# Substitutions in a nanobody against a RelE/ParE family toxin

The target was a type II toxin-antitoxin system RelE/ParE family toxin from Sphingomonas.

Target sequence: MRAELSAAALRDLEAIERYWVPRDPDLYRDLTRALENTFEFLLDRPSAGSIVEKSSVRKWRIGRTPFLLFYRTKPDLLFVTRIRHQHQNWRRHN

Starting nanobody, numbered sequentially along the chain: QVQLQESGGGLVQAGDSLRLSCAASGRTSSISFMGWFRQAPGKEREFVAASSTVTAYGDSVKGRFTISRNNAKNTVYLQMNSLKPEDTAVYYCVAGPSYFYGTLQRAEGYKYWGQGTQVTVSS

The predicted pose of the binder on its target:
């Protein structure tokens, strides 16, 4: 199984870096370290994330950070759709 | 301290496929992401694809190009299908550490660059 970042998830990561590095660089460093562990875990357990309402999207908290990983699963593919802070209104972008 | 060697470029017709390869040597333990940028004449460098535990693609190549990696050989591949004249560029292999997630699609996120391989797509 492989993981792939969407264009939107790439832009989310860039925006997170731009916003948080000047404000809380330790938070950003924690996020990047936790992302590696999160992908290792989810590639082994792709159904571990909670289903977002009645959709095909799952969510998973990235380690002990306040960030959520949103993803879909396909045969042999974990597709990351968004990466958002838990206090953002991530539902309004649906 | 890390050397990147591209291969597989050439001249093809629109609609053709090519496969690029890039082998890393030297102190490869310091790299996590490997990938590709390209630069057409008179244009800025453009993100094409990157691979580590995850993959990512530039918007202009999504669905046509596929990145893959052989970690045992420290080699990354770029399968380019349905090539267009707009894909004509020098393709650079790039490499960097994993903490660059926020700069993955930007050139400054990559410490190591190959010399490039020319891809020319005729109409």
């Amino acid at each position: 199984m492989r993981a792939e970042l969407s264009a939107a998830a790439l832009r989310d990561l860039e925006a997170i870096e731009r916003y948080w590095v000047p404000r809380d660089p330790d938070l950003y460093r924690d996020l990047t370290r936790a992302l590696e562990n999160t992908f290792e875990f989810l590639l082994d357990r792709p159904s571990a994330g909670s289903i977002v309402e009645k959709s095909s999207v799952r969510k998973w908290r990235i380690g002990r950070t306040p960030f959520l990983l949103f993803y879909r699963t396909k045969p042999d593919l974990l597709f990351v759709t968004r990466i958002r802070h838990q206090h953002q209104n991530w539902r309004r972008h649906n | 301290q890390v050397q990147l060697q591209e291969s597989g470029g050439g001249l093809v017709q629109a609609g053709d496929s090519l496969r690029l390869s890039c082998a890393a040597s030297g102190r490869t333990s310091s790299i996590s992401f490997m990938g590709w940028f390209r630069q057409a004449p008179g244009k800025e460098r453009e993100f094409v694809a990157a691979s580590s535990t995850v993959t990512a693609y530039g918007d202009s190549v999504k669905g046509r190009f596929t990145i893959s990696r052989n970690n045992a050989k420290n080699t990354v591949y770029l399968q380019m299908n349905s090539l267009k004249p707009e894909d004509t560029a020098v393709y650079y292999c790039v490499a960097g550490p994993s903490y660059f997630y926020g700069t993955l699609q930007r050139a400054e996120g990559y410490k190591y660059w190959g010399q490039g391989t020319q891809v020319t797509v005729s109409s």

All structures and binding changes described here were predicted by computation, not observed in experiments.

## D59T, Y99F and L104Y

The mutant carrying D59T, Y99F and L104Y was predicted to bind far less strongly than the starting nanobody, which remained the working design. Binder Asp59 in CDR2 had only grazed target Ala7 and Arg11. In CDR3, Tyr99 had grazed target Tyr28 and Thr32, while Leu104 rested on target Leu10. The mutant could not be placed reliably on the target, so there were no new contacts to explain the loss.

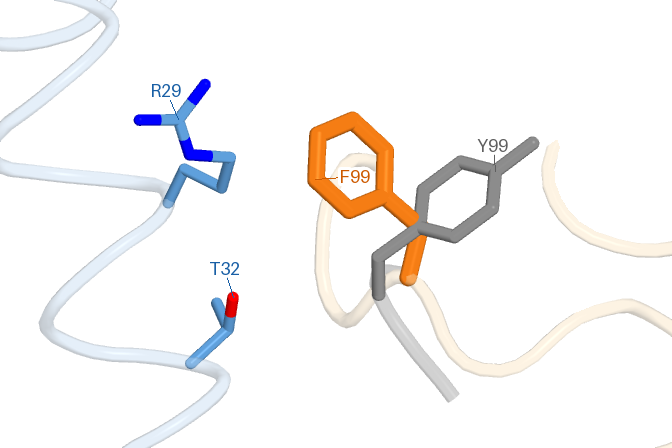
Binder Y99F near target Arg29 and Thr32, with the old side chain gray, the new one orange and target residues blue. These views use one predicted model apiece and draw its polar contacts as dashes; the text follows the consensus of the predictions, so the two can differ.

## L104F and R106L

Next to the working design, the L104F and R106L mutant bound far worse in the model. Binder Phe104 reached target Leu5 as well as Leu10, but Leu106 gave up the arginine's salt bridges to target Glu14 and Glu17. Losing a positive charge beside this acidic helix face was a plausible cause, although the larger ring at 104 may have contributed.

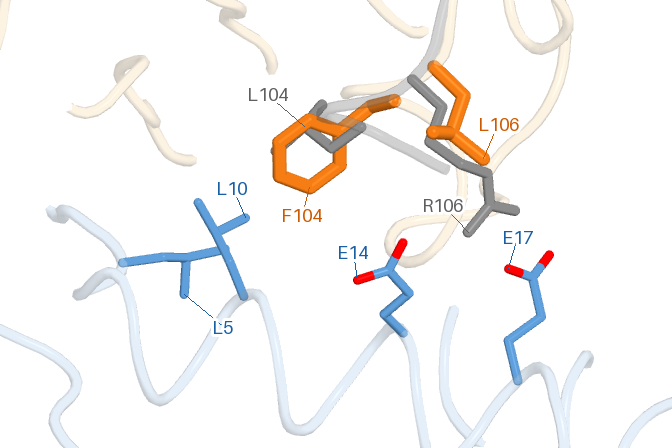
Binder L104F and R106L with target Leu5, Leu10, Glu14 and Glu17.

## V54I

V54I in CDR2 was computed to be unfavorable for binding. Isoleucine touched the same target residues as valine (Ala3, Leu5 and Phe39), while neighboring binder Thr53 lost its hydrogen bond to target Glu36. The extra carbon found no new partner and may have nudged the loop.

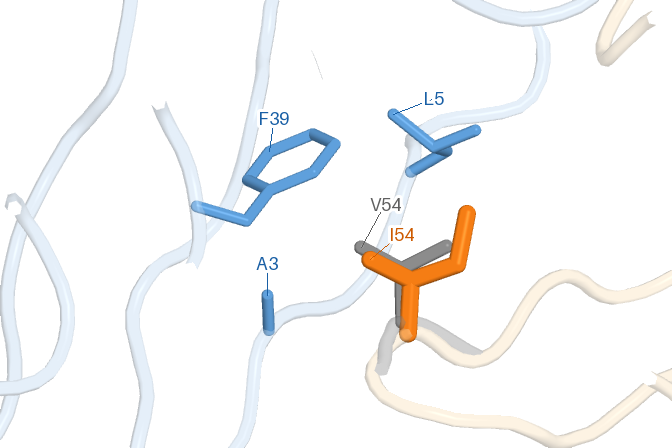
Binder V54I with target Ala3, Leu5 and Phe39.

## V54A, T55V and T103A

For V54A, T55V and T103A together, the model expected binding to rise, and all three entered the working design. Binder Ala54 stayed against target Ala3 and Phe39 but no longer reached Leu5. Binder Val55 kept the backbone pairing with the target strand at Ala3 and Leu5, and exchanged threonine's side-chain hydrogen bond to the Ala3 backbone for packing against target Glu4. Binder position 103 still only brushed target Glu17.

Elsewhere, binder Ser52 gained a hydrogen bond to target Glu36, and binder Tyr101 reached target Leu5. A smaller residue at 54 may have let the loops settle, but no substitution could be credited alone.

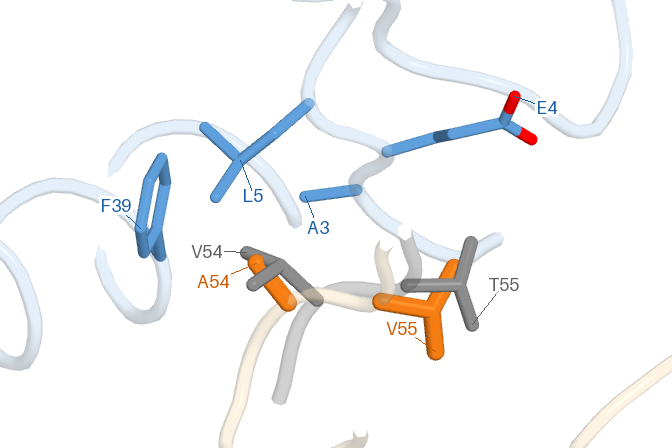
Binder T55V and V54A with target Ala3, Glu4, Leu5 and Phe39.

## V55T and A103G

The V55T and A103G mutant bound far worse, according to the prediction. Binder Thr55 recovered its hydrogen bond to the backbone of target Ala3 but lost the packing against Glu4, and Gly103 remained marginal to target Glu17. Valine may have suited the strand better, or glycine may have made CDR3 too flexible.

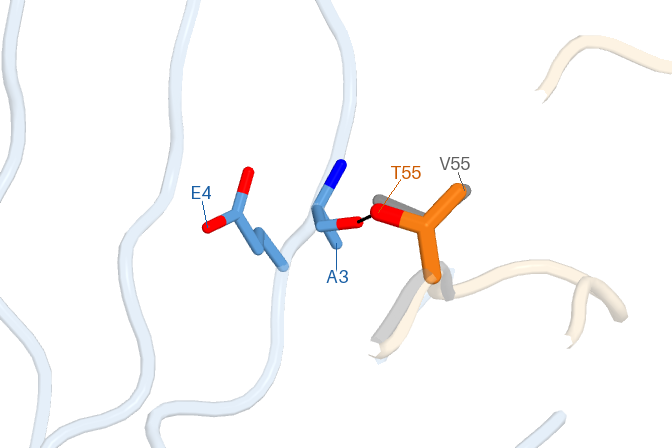
Binder V55T with target Ala3 and Glu4.

## S32E and Y57D

With S32E and Y57D, predicted binding was far weaker than the working design's. Binder Ser32 in CDR1 had lain close to target Glu36, and Tyr57 in CDR2 had leaned on target Glu4. No dependable bound arrangement emerged. Each substitution put a carboxylate near a target glutamate, so charge repulsion was a reasonable inference.

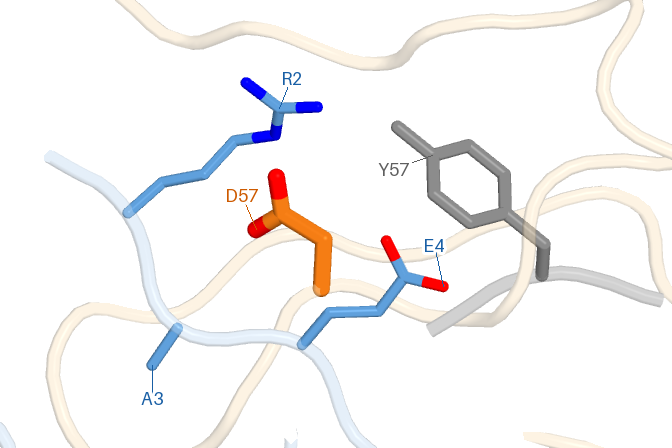
Binder Y57D, laid onto the earlier design's pose, with target Arg2, Ala3 and Glu4.

## Y101W

Compared with the working design, the Y101W mutant was predicted to bind better, and it was carried forward. Both rings at this CDR3 position lay against target Leu5, Leu13, Thr32, Leu35, Glu36 and Phe39. Tyrosine had hydrogen-bonded to Glu36, whereas tryptophan bonded to the Thr32 backbone. The larger indole probably filled this mostly hydrophobic patch more fully while satisfying its own NH group.

Around target Glu36, binder Ser32 gained a hydrogen bond, Ser52 and Thr53 lost theirs, and Thr53 packed against it instead.

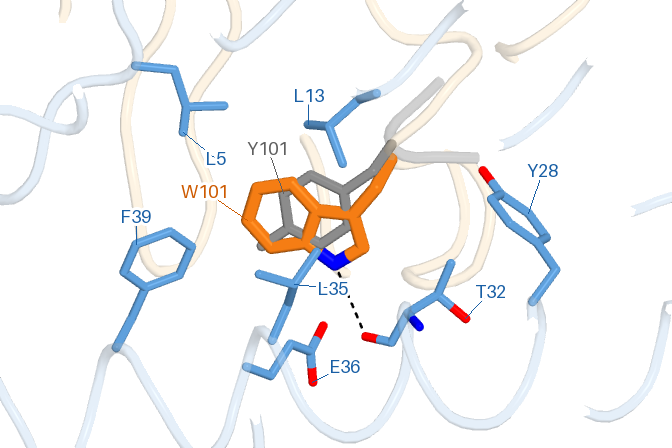
Binder Y101W with target Leu5, Leu13, Tyr28, Thr32, Leu35, Glu36 and Phe39.

## S51G, G102L and L104F

The combination of S51G, G102L and L104F was unfavorable for modelled binding. Binder Leu102 touched target Leu13, Glu17, Tyr28 and Thr32 but lacked glycine's backbone hydrogen bond to Tyr28. Binder Phe104 stayed on target Leu10, and position 51 made no lasting contact in either form. Hydrogen bonds to target Glu36 were rearranged, and binder Ala56 came off target Leu5. The added packing may not have repaid the lost backbone bond, though the substitutions were not separated.

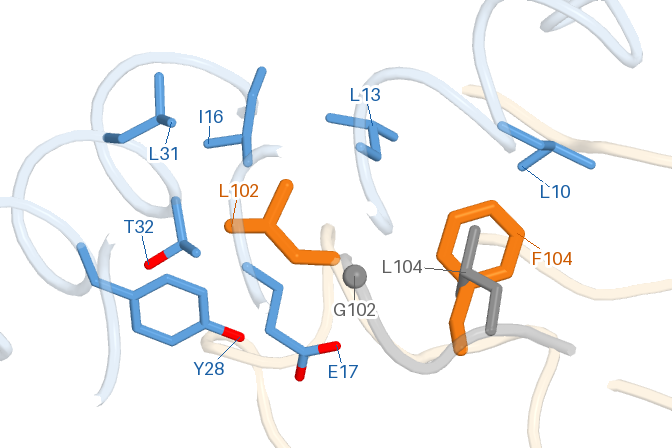
Binder G102L and L104F with target Leu10, Leu13, Ile16, Glu17, Tyr28, Leu31 and Thr32.

## G96T and Y99F

For G96T and Y99F, the model expected binding to hold about level, and neither was kept. Binder position 96 had no persistent target contact before or after. Phe99 gained a backbone hydrogen bond to target Thr32 and packing against Glu36, whose hydrogen bond passed from binder Ser32 to Thr53. The extra contacts brought no evident benefit.

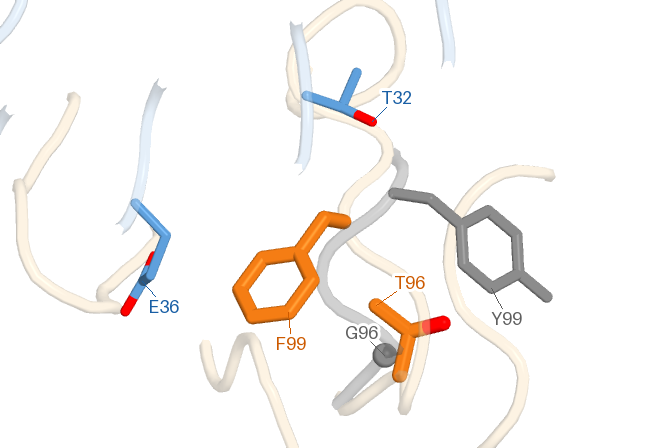
Binder Y99F and G96T with target Thr32 and Glu36.

## T53V and D59N

The T53V and D59N mutant was predicted to bind about equally well and was not adopted. Binder Val53, similar in shape to threonine, kept the packing against target Glu36 and Phe39, suggesting that the hydroxyl was dispensable here. Asn59 only skimmed target Ala7, as aspartate had. Binder Ser32 and Trp101 lost contacts with target Glu36 at no apparent net cost.

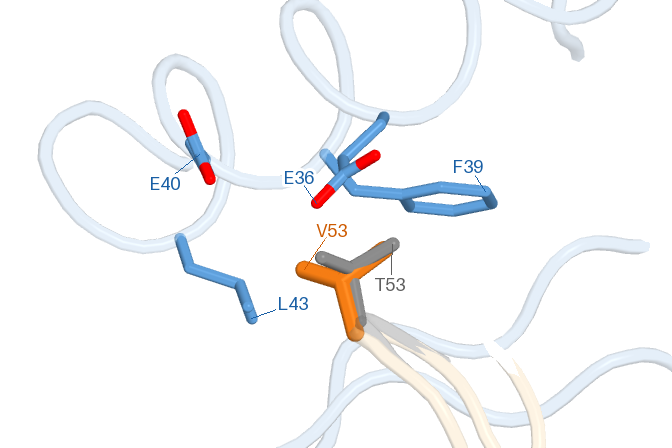
Binder T53V with target Glu36, Phe39, Glu40 and Leu43.

## Y99F

With Y99F alone, computed binding was about as strong as the working design's, and tyrosine was retained. Either ring made only glancing contact with target Tyr28 and Thr32, so the hydroxyl seemed to contribute little. This also made Y99F an unlikely sole cause of the first mutant's loss.

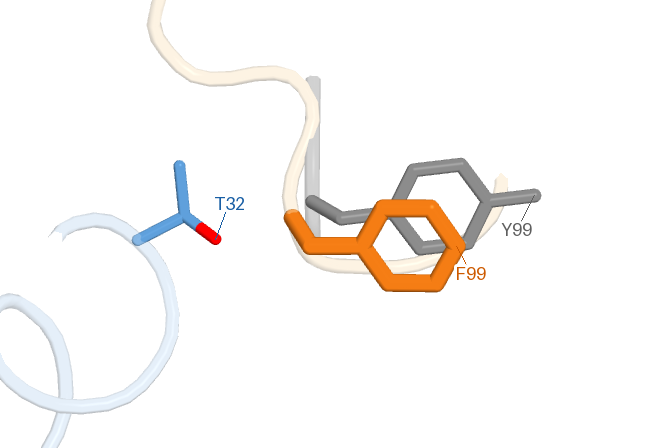
Binder Y99F with target Thr32.

## D59E

Next to the working design, the D59E mutant bound about equally well in the model, so Asp59 stayed. The longer glutamate rested against target Ala7, which aspartate had scarcely reached. Such a small contact at the rim was probably worth little.

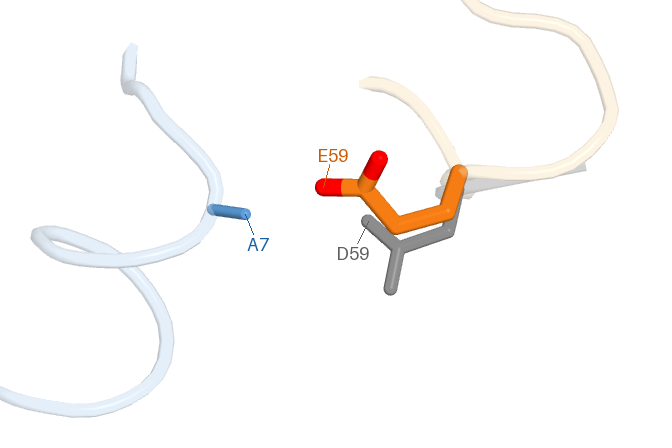
Binder D59E with target Ala7.

## T53Y, S98T and G102H

Together, T53Y, S98T and G102H were predicted to be strongly unfavorable for binding. Binder Thr53 had sat against target Glu36 and Phe39, Ser98 had brushed target Thr32 and Glu36, and the Gly102 backbone had bonded to target Tyr28. Every substitution added bulk, so crowding was possible, but the modelled complex was too uncertain to show it.

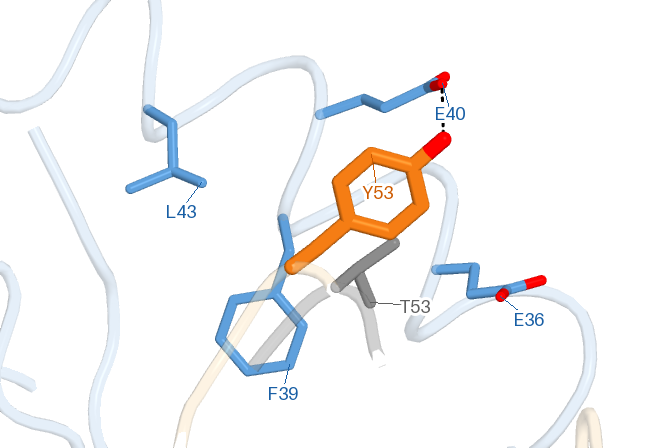
Binder T53Y with target Glu36, Phe39, Glu40 and Leu43.

## Q105A

For Q105A in CDR3, binding was expected to stay about the same, and the working design kept glutamine. Alanine gave up the packing against target Leu10 and the hydrogen bond to target Glu14. Meanwhile, binder Ser98 gained a hydrogen bond to target Glu36, and Thr53 lost its packing there. Either glutamine's contacts mattered little or the rearrangement offset their loss.

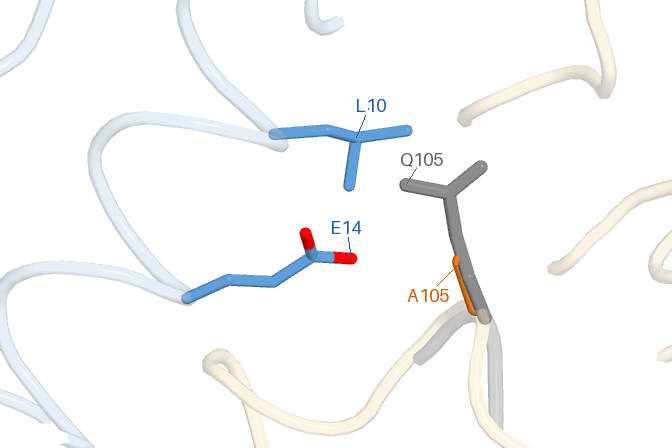
Binder Q105A with target Leu10 and Glu14.

## W101Y and Q105G

The W101Y and Q105G mutant bound worse, by the model's estimate. Binder Tyr101 again bonded to target Glu36 instead of the Thr32 backbone, and Gly105 hardly reached target Leu10 or Glu14. Binder Ala56 also lost contact with target Leu5. Since trimming position 105 to alanine had been tolerated, losing the indole was the likelier cause, though glycine could also have loosened the loop.

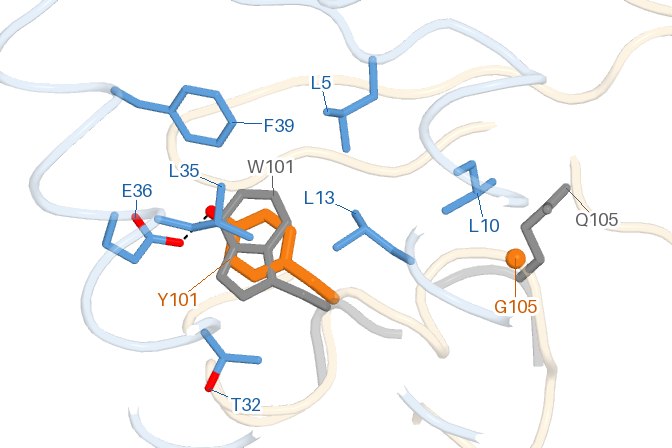
Binder W101Y and Q105G with target Leu5, Leu10, Leu13, Thr32, Leu35, Glu36 and Phe39.

## F100N and Q105R

The mutant carrying F100N and Q105R was predicted to bind more strongly than the working design, and both substitutions were kept. Binder Phe100 had made no lasting target contact, whereas Asn100 hydrogen-bonded to target Glu17 and Tyr28 and lay against Tyr28. Binder Arg105 preserved the packing on target Leu10 and replaced the hydrogen bond to Glu14 with a salt bridge.

Binder Tyr99 also gained a backbone hydrogen bond to target Thr32 and packing against Glu36. An amide and a positive charge plausibly suited this acidic surface, but their separate contributions were unknown.

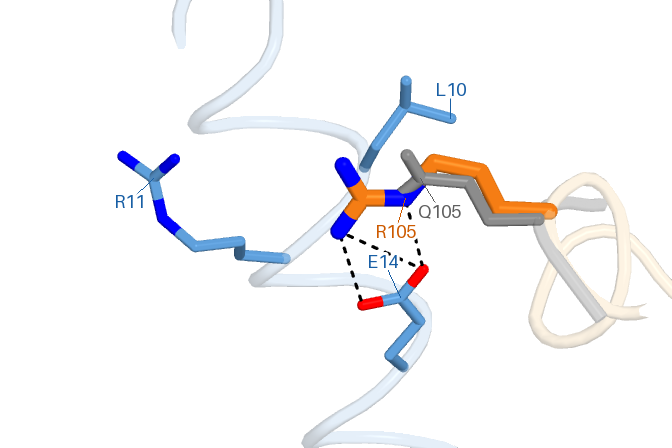
Binder Q105R with target Leu10, Arg11 and Glu14.

## G102H and R105L

Against the working design, the G102H and R105L mutant was computed to bind far worse. Binder His102 touched target Glu17 and Tyr28 but lost the backbone hydrogen bond to Tyr28. Leu105 stayed on target Leu10 without the salt bridge to Glu14. Binder Tyr99 and Trp101 also lost their hydrogen bonds to target Thr32, and Trp101 its packing there, suggesting a disturbance along CDR3.

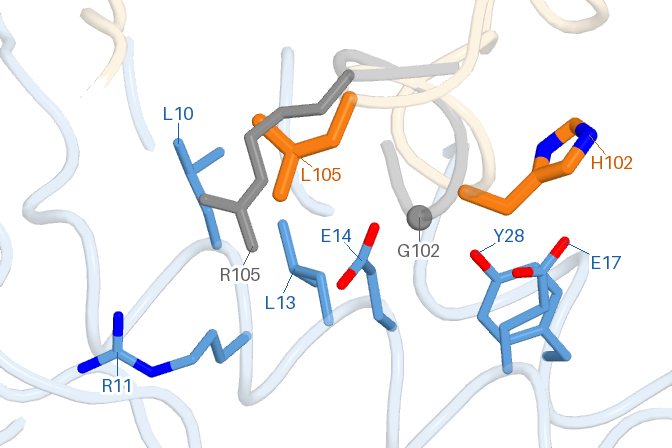
Binder G102H and R105L with target Leu10, Arg11, Leu13, Glu14, Glu17 and Tyr28.

## The resulting design

The best design overall carried V54A, T55V, F100N, Y101W, T103A and Q105R. It was predicted to bind far better than the starting nanobody, with a confidently modelled interface.

Final sequence: QVQLQESGGGLVQAGDSLRLSCAASGRTSSISFMGWFRQAPGKEREFVAASSTAVAYGDSVKGRFTISRNNAKNTVYLQMNSLKPEDTAVYYCVAGPSYNWGALRRAEGYKYWGQGTQVTVSS

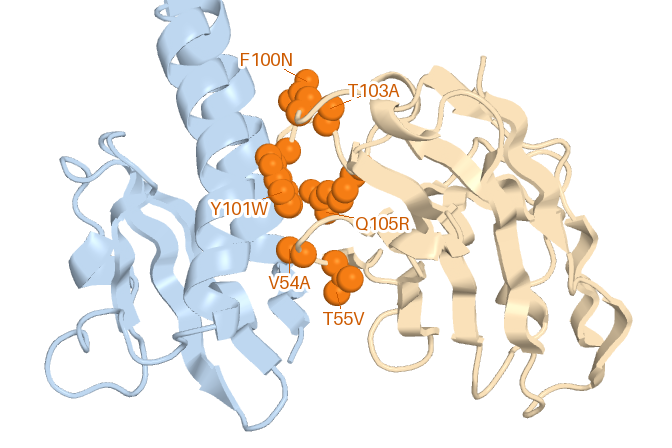
The whole final complex, with the target pale blue, the binder pale orange and side chains that differ from the start as orange spheres.

## What the predictions favored

In binder CDR3, the predictions favored tryptophan over tyrosine at 101, against the hydrophobic patch of target Leu5, Leu13, Leu35 and Phe39. This was the only gain traced to a single substitution. Around it, they favored hydrogen-bond donors and positive charge facing target Glu14 and Glu17, supplied by binder Asn100, Arg105 and Arg106. Binder Gly102 offered its backbone to target Tyr28, and Leu104 covered target Leu10.

In CDR2, the favored arrangement paired the binder backbone with the target strand at Ala3 and Leu5. It had a small side chain at binder position 54, with Val55 and Tyr57 against target Glu4. Conservative substitutions at binder positions 53, 59 and 99 made little difference.

The predictions disfavored extra bulk at binder position 54. Mutants also fared worse when they replaced Gly102, put an aromatic ring at 104, exchanged Arg105 or Arg106 for leucine, or set acidic residues beside target Glu4 and Glu36. Those changes were only tried in combinations, so the case against each one alone was less certain.